Student: The target is a bacterial NIPSNAP family protein: MLIDIRIYQCKSGMREEFFELYEKYGRGPQTRILGKPYSFVKSIEDPNEFILMWSYEDLADREAKRALMWDDPDWQEYVKHSKALGAVVSQYNKLVETV

The starting antibody Fv, numbered sequentially along each chain, is: VH: EVQLQQSGPELVKPGASVKMSCKASGYDLTDYTMHWVKQKPGQGLEWIGYIDSDSGLIKYNEKFKGKATLTSDKSSSTAYMELSSLTSEDSAVYYCARGAPMKYWGQGTLVTVSA VL: DIVMTQSPATLSVTPGDRVSLSCRASQSISNYLHWYRQKSHESPRLLIKYANTLESGIPSRFSGSGSGSDFTLSINSVEPEDVGVYYCQNSRDTPLTFGSGTKLEIK

How does it sit?

Tutor: Structures and effects on binding here all come from a prediction model, not from measurement. The Fv covers the target's helix from Leu59 to Asp71 and neighbouring strands. Heavy-chain Asp52 pairs with target Arg62, and heavy-chain Asp54 with Arg6, Arg62 and Arg66, despite the target's like-charged Asp4 nearby. Heavy-chain Thr33 hydrogen-bonds to target Glu63, while heavy-chain Tyr32 rests against Ala67 and Trp70. Light-chain Tyr32 and Tyr50 cover target Ala60 and Ala64.

Student: What about light-chain Ser30→Arg and Arg92→Lys? Ser30 has no lasting contact, and Arg92 pairs with target Asp58.

Tutor: This variant is predicted to bind better and becomes the parent. Lys92 keeps the salt bridge, and Arg30 adds one to target Glu57. Extra positive charge probably suits this acidic loop, though neither replacement is tested alone.

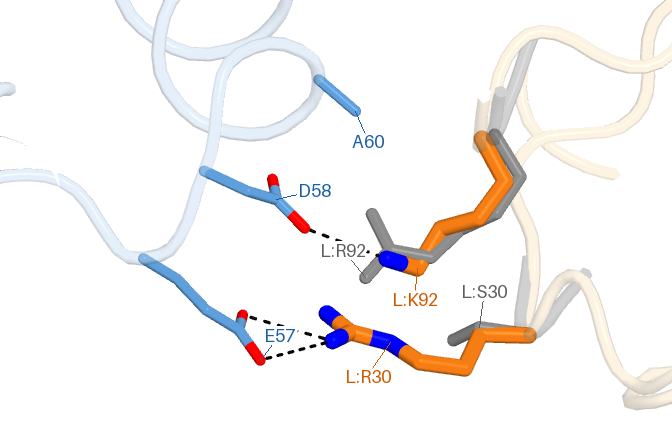
Light-chain Ser30→Arg and Arg92→Lys near target Glu57, Asp58 and Ala60, with old side chains gray, new ones orange and target residues blue. The close-ups each come from a single predicted structure, whose polar contacts are dashed; the description keeps to bonds found in a majority of the models.

Student: And heavy-chain Gly99→Arg, where the glycine grazes target Glu63?

Tutor: That is expected to hurt badly. Arg99 lies against target Ala67, and the backbone of heavy-chain Ala100 loses its hydrogen bond to Glu63. The bulk probably displaces the loop.

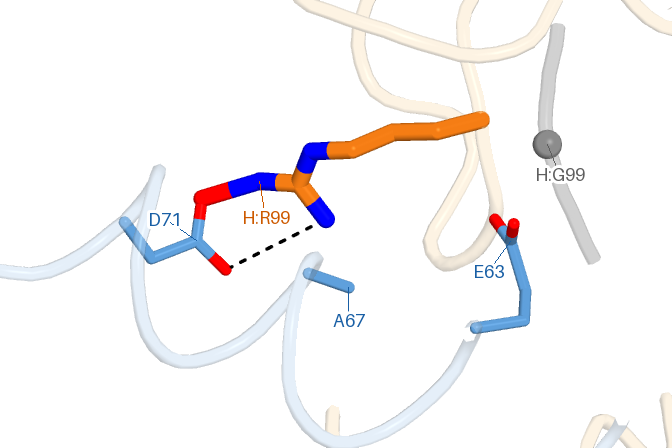
Heavy-chain Gly99→Arg near target Glu63, Ala67 and Asp71.

Student: Heavy-chain Thr33 touches and hydrogen-bonds to target Glu63. What does Thr33→Val do?

Tutor: It is predicted to be tolerated, without displacing the parent. Valine keeps the packing but has no hydroxyl. Heavy-chain His35 now bonds to Glu63 and heavy-chain Arg98 pairs with target Asp71, perhaps compensating.

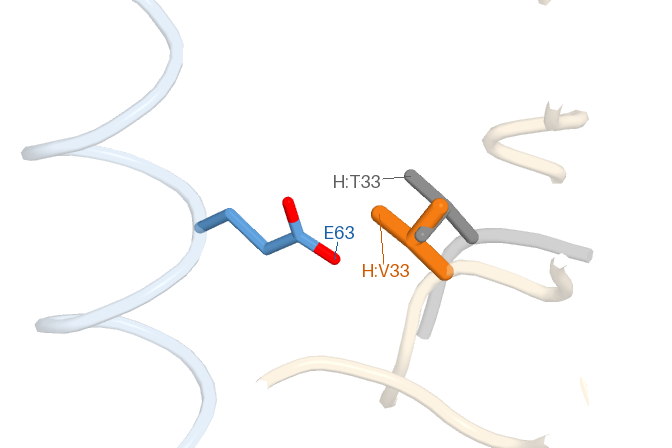
Heavy-chain Thr33→Val beside target Glu63.

Student: What about light-chain Leu96→His? The leucine makes no consistent contact.

Tutor: It scores above the parent and is carried forward. His96 only brushes target Glu63, but heavy-chain His35 bonds to that glutamate, heavy-chain Arg98 pairs with Asp71, and heavy-chain Asp54 settles against Arg66. A more polar setting may suit Glu63. However, those heavy-chain contacts also appear with Val33 without benefit, so they cannot fully explain this.

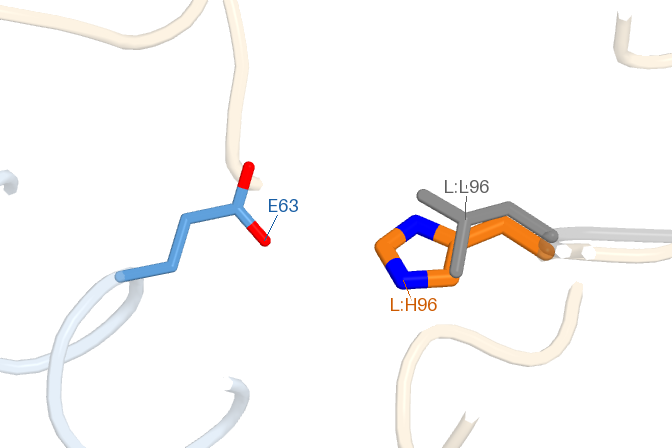
Light-chain Leu96→His near target Glu63.

Student: Take heavy-chain Asp52→Trp with light-chain Lys92→Asn. The old residues pair with target Arg62 and Asp58, respectively.

Tutor: The pair is predicted to be severely damaging, and the model finds no reliable placement for the Fv. New contacts therefore cannot be read. Removing both charges while introducing a bulky ring is a plausible cause.

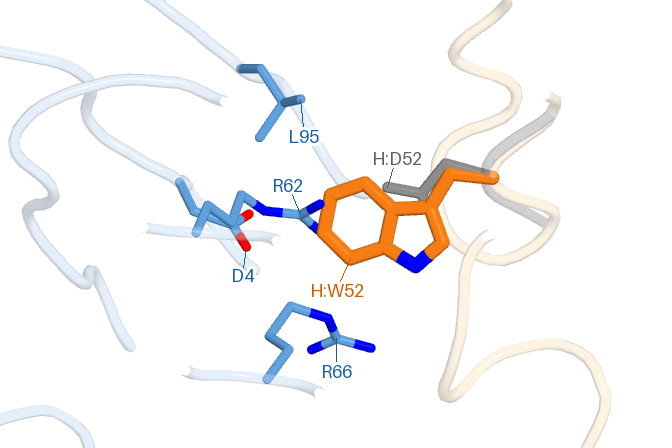
Heavy-chain Asp52→Trp, overlaid on the parent's pose, near target Asp4, Arg62, Arg66 and Leu95.

Student: What about heavy-chain Tyr50→Val with light-chain Lys92→Ala? The tyrosine skims target Leu59 and Glu63, and the lysine pairs with Asp58.

Tutor: This scores about level with the parent, which stays. Val50 has no stable contact, Ala92 grazes target Ala60, and heavy-chain Arg98 loses Asp71. Light-chain Arg30 picks up Asp58, which may make Lys92 dispensable and casts suspicion on the previous variant's tryptophan.

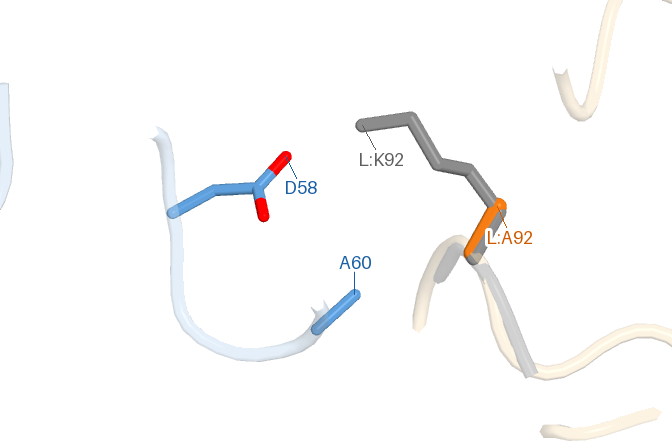
Light-chain Lys92→Ala near target Asp58 and Ala60.

Student: Consider heavy-chain His35→Tyr with light-chain Arg30→Asn and Tyr32→Leu. The old residues contact target Glu63, Glu57 and Ala60, in that order.

Tutor: That variant is predicted to bind far worse. Tyr35 still bonds to Glu63, but Asn30 loses the salt bridge and Leu32 hardly reaches Ala60. Heavy-chain Asp54 also loses bonds to target Gln91 and Asn93. A weakened light-chain edge may contribute, though no replacement is isolated.

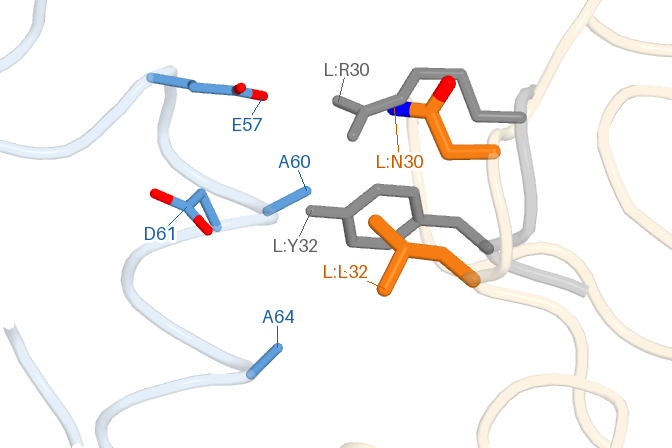
Light-chain Tyr32→Leu and Arg30→Asn near target Glu57, Ala60, Asp61 and Ala64.

Student: And heavy-chain Asp31→Gly with Ser55→Phe? Asp31 rests on target Trp70 with a backbone hydrogen bond, and Ser55 touches Leu95.

Tutor: Little change is expected, so the parent remains. Gly31 makes only glancing contact, while Phe55 lies against target Asn93 and Leu95. Heavy-chain Asp28 gains Trp70 and Lys83, but heavy-chain Leu57 leaves Leu59 and Leu95. Gains and losses seem to cancel.

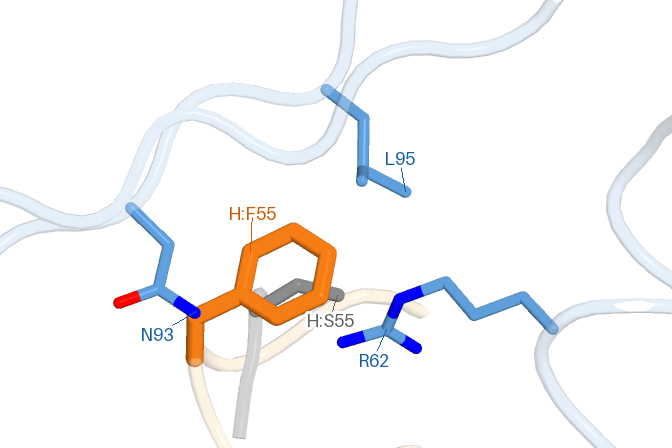
Heavy-chain Ser55→Phe near target Arg62, Asn93 and Leu95.

Student: What about heavy-chain Leu57→Val with light-chain Tyr32→His? The leucine sits against target Leu59 and Leu95, the tyrosine against Ala60.

Tutor: Together they are expected to hurt. His32 keeps Ala60, but Val57 only skims Leu95, and heavy-chain Asp54 loses its bonds to Gln91 and Asn93. Valine may be too short for this hydrophobic patch, though the histidine could share responsibility.

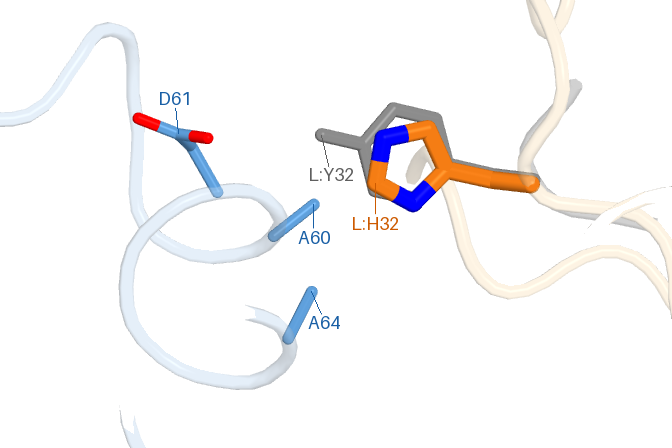
Light-chain Tyr32→His near target Ala60, Asp61 and Ala64.

Student: Take heavy-chain Asp54→Gly and Ala100→Val with light-chain Arg30→Lys. Asp54 engages the target's arginines, Gln91 and Asn93; Ala100 touches Glu63; Arg30 pairs with Glu57.

Tutor: This scores far below the parent. Val100 and Lys30 keep their partners, but Gly54 cannot form salt bridges, and heavy-chain Tyr32 loses target Ala67 and Asp71. Leaving the arginine cluster without this carboxylate is the likeliest cause.

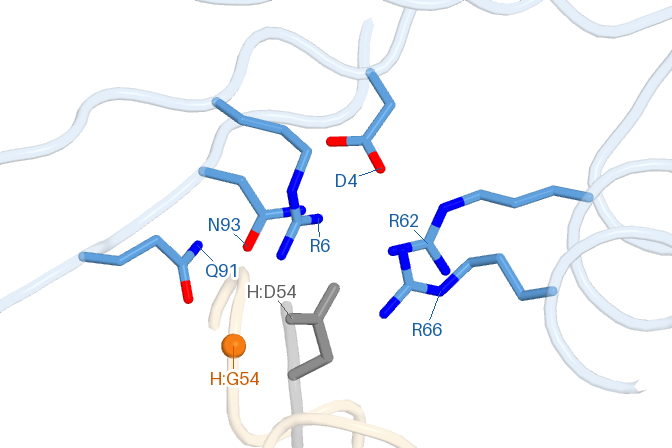
Heavy-chain Asp54→Gly near target Asp4, Arg6, Arg62, Arg66, Gln91 and Asn93.

Student: What of heavy-chain Arg98→Gln and Ala100→Ser with light-chain Tyr50→Glu? The old residues meet target Asp71, Glu63 and Ala64, respectively.

Tutor: The combination is predicted to bind worse. Ser100 stays against Glu63, but Gln98 loses the salt bridge and Glu50 scarcely touches Ala64. Dropping a positive charge and trading a ring for an acid probably suits this acidic helix face poorly.

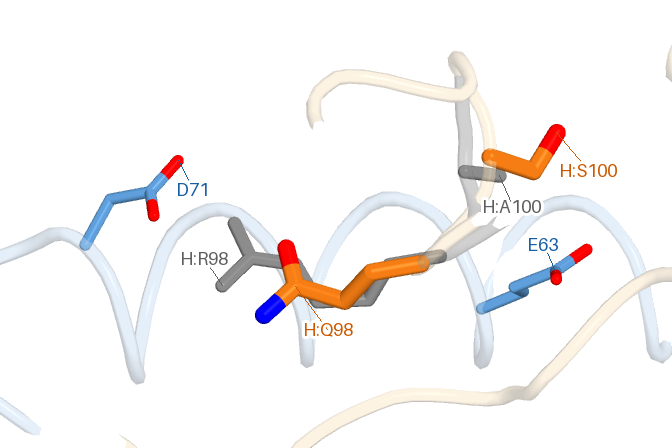
Heavy-chain Ala100→Ser and Arg98→Gln near target Glu63 and Asp71.

Student: And heavy-chain Asp31→Gln, at the residue that touches and bonds to target Trp70?

Tutor: It is predicted to be neutral and is not kept. Glutamine still rests on Trp70 without the backbone bond, suggesting that neither that bond nor the charge matters much.

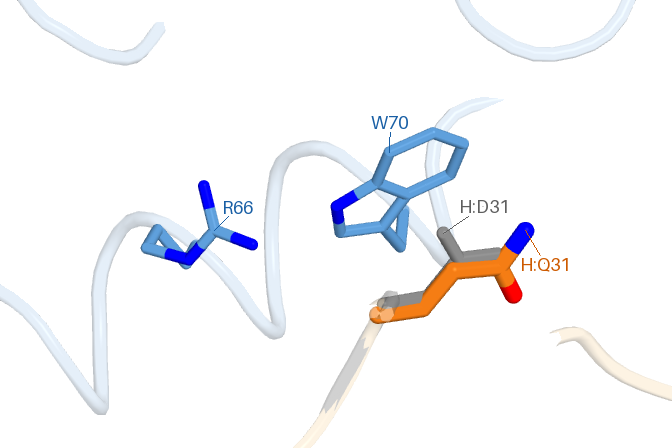
Heavy-chain Asp31→Gln near target Arg66 and Trp70.

Student: What about heavy-chain Asp54→Asn, amid the target's arginines and close to its Asp4?

Tutor: That is expected to hurt. Asn54 hydrogen-bonds to Arg6, Arg62 and Arg66, but the salt bridges go, as do the bonds to Gln91 and Asn93. Because the shape is so similar, attraction to the arginines apparently outweighs repulsion from Asp4.

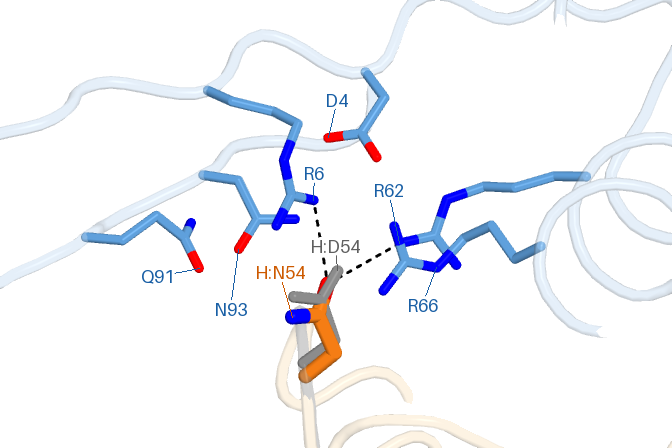
Heavy-chain Asp54→Asn near target Asp4, Arg6, Arg62, Arg66, Gln91 and Asn93.

Student: And light-chain Asp93→Glu, where the aspartate has no regular partner?

Tutor: It scores alongside the parent, which stands. Glutamate finds no partner either, so the extra length probably goes unused.

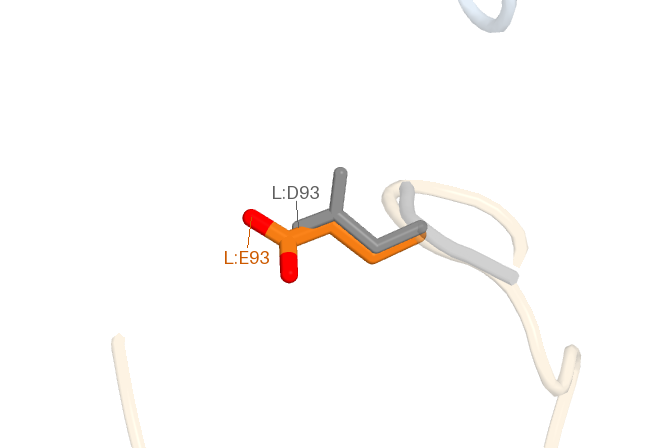
Light-chain Asp93→Glu, with no target residue close enough to draw.

Student: Consider heavy-chain Thr33→Met with Lys59→Tyr. The threonine bonds to target Glu63, and the lysine brushes target Leu59.

Tutor: The pair is predicted to be damaging. Met33 touches Glu63 without a hydrogen bond, and Tyr59 makes no lasting contact. Since valine also lacks that bond and is tolerated in an earlier parent, methionine's length or the tyrosine seems the likelier problem.

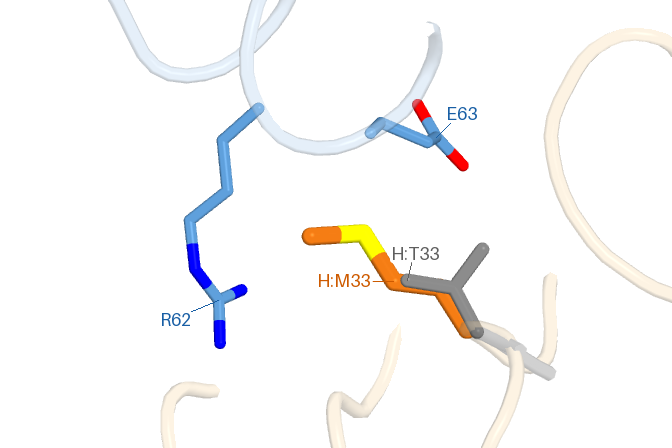
Heavy-chain Thr33→Met near target Arg62 and Glu63.

Student: What about heavy-chain Asp31→Gln, Ala100→Pro and Pro101→Gly? Asp31 meets target Trp70, Ala100 touches Glu63, and Pro101 has no steady partner.

Tutor: This is predicted to be advantageous, and all three are kept. Gln31 stays on Trp70, Pro100 contacts both Glu63 and Ala67, and Gly101 remains free, although heavy-chain Asp54 loses its bonds to Asn93. Gln31 alone is neutral, so the gain probably involves the loop pair: proline may fit the helix more snugly while glycine lets the backbone adjust.

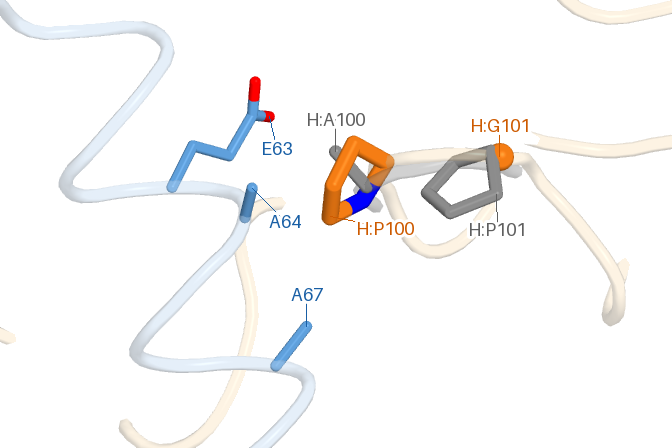
Heavy-chain Ala100→Pro and Pro101→Gly near target Glu63, Ala64 and Ala67.

Student: Which design is best overall?

Tutor: That last variant, with a confidently modelled interface, is predicted to bind far better than the start. It carries light-chain Arg30, Lys92 and His96 and heavy-chain Gln31, Pro100 and Gly101: VH: EVQLQQSGPELVKPGASVKMSCKASGYDLTQYTMHWVKQKPGQGLEWIGYIDSDSGLIKYNEKFKGKATLTSDKSSSTAYMELSSLTSEDSAVYYCARGPGMKYWGQGTLVTVSA VL: DIVMTQSPATLSVTPGDRVSLSCRASQSIRNYLHWYRQKSHESPRLLIKYANTLESGIPSRFSGSGSGSDFTLSINSVEPEDVGVYYCQNSKDTPHTFGSGTKLEIK

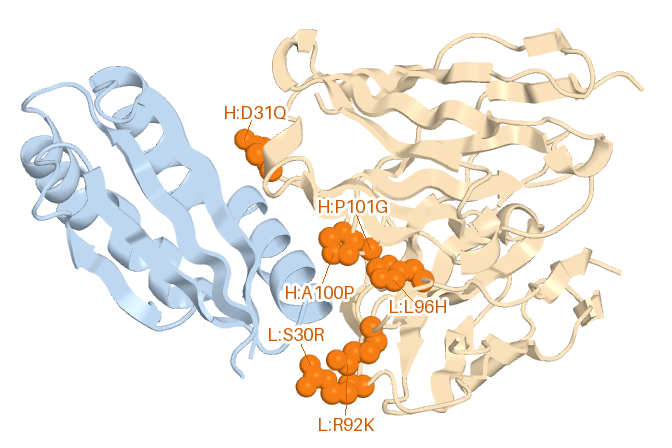
The final complex, with the target pale blue, the binder pale orange and side chains that differ from the start as orange spheres.

Student: So what does this target want?

Tutor: The predictions favor acids facing its Arg6, Arg62 and Arg66, most clearly heavy-chain Asp54 and probably Asp52. Its Glu57 and Asp58 seem to want positive charge from light-chain positions 30 and 92. Around its Glu63, they favor a compact residue at heavy-chain 33, histidines at heavy-chain 35 and light-chain 96, and heavy-chain Gly99, Pro100 and Gly101.

Less certainly, they favor keeping the tyrosines at heavy-chain 32 and light-chain 32 and 50 over the helix alanines, and heavy-chain Leu57 against target Leu59. Heavy-chain 31 and light-chain 93 look permissive. The changes to avoid are neutralizing heavy-chain Asp54, putting arginine at heavy-chain 99 and, probably, crowding heavy-chain 33 or 52.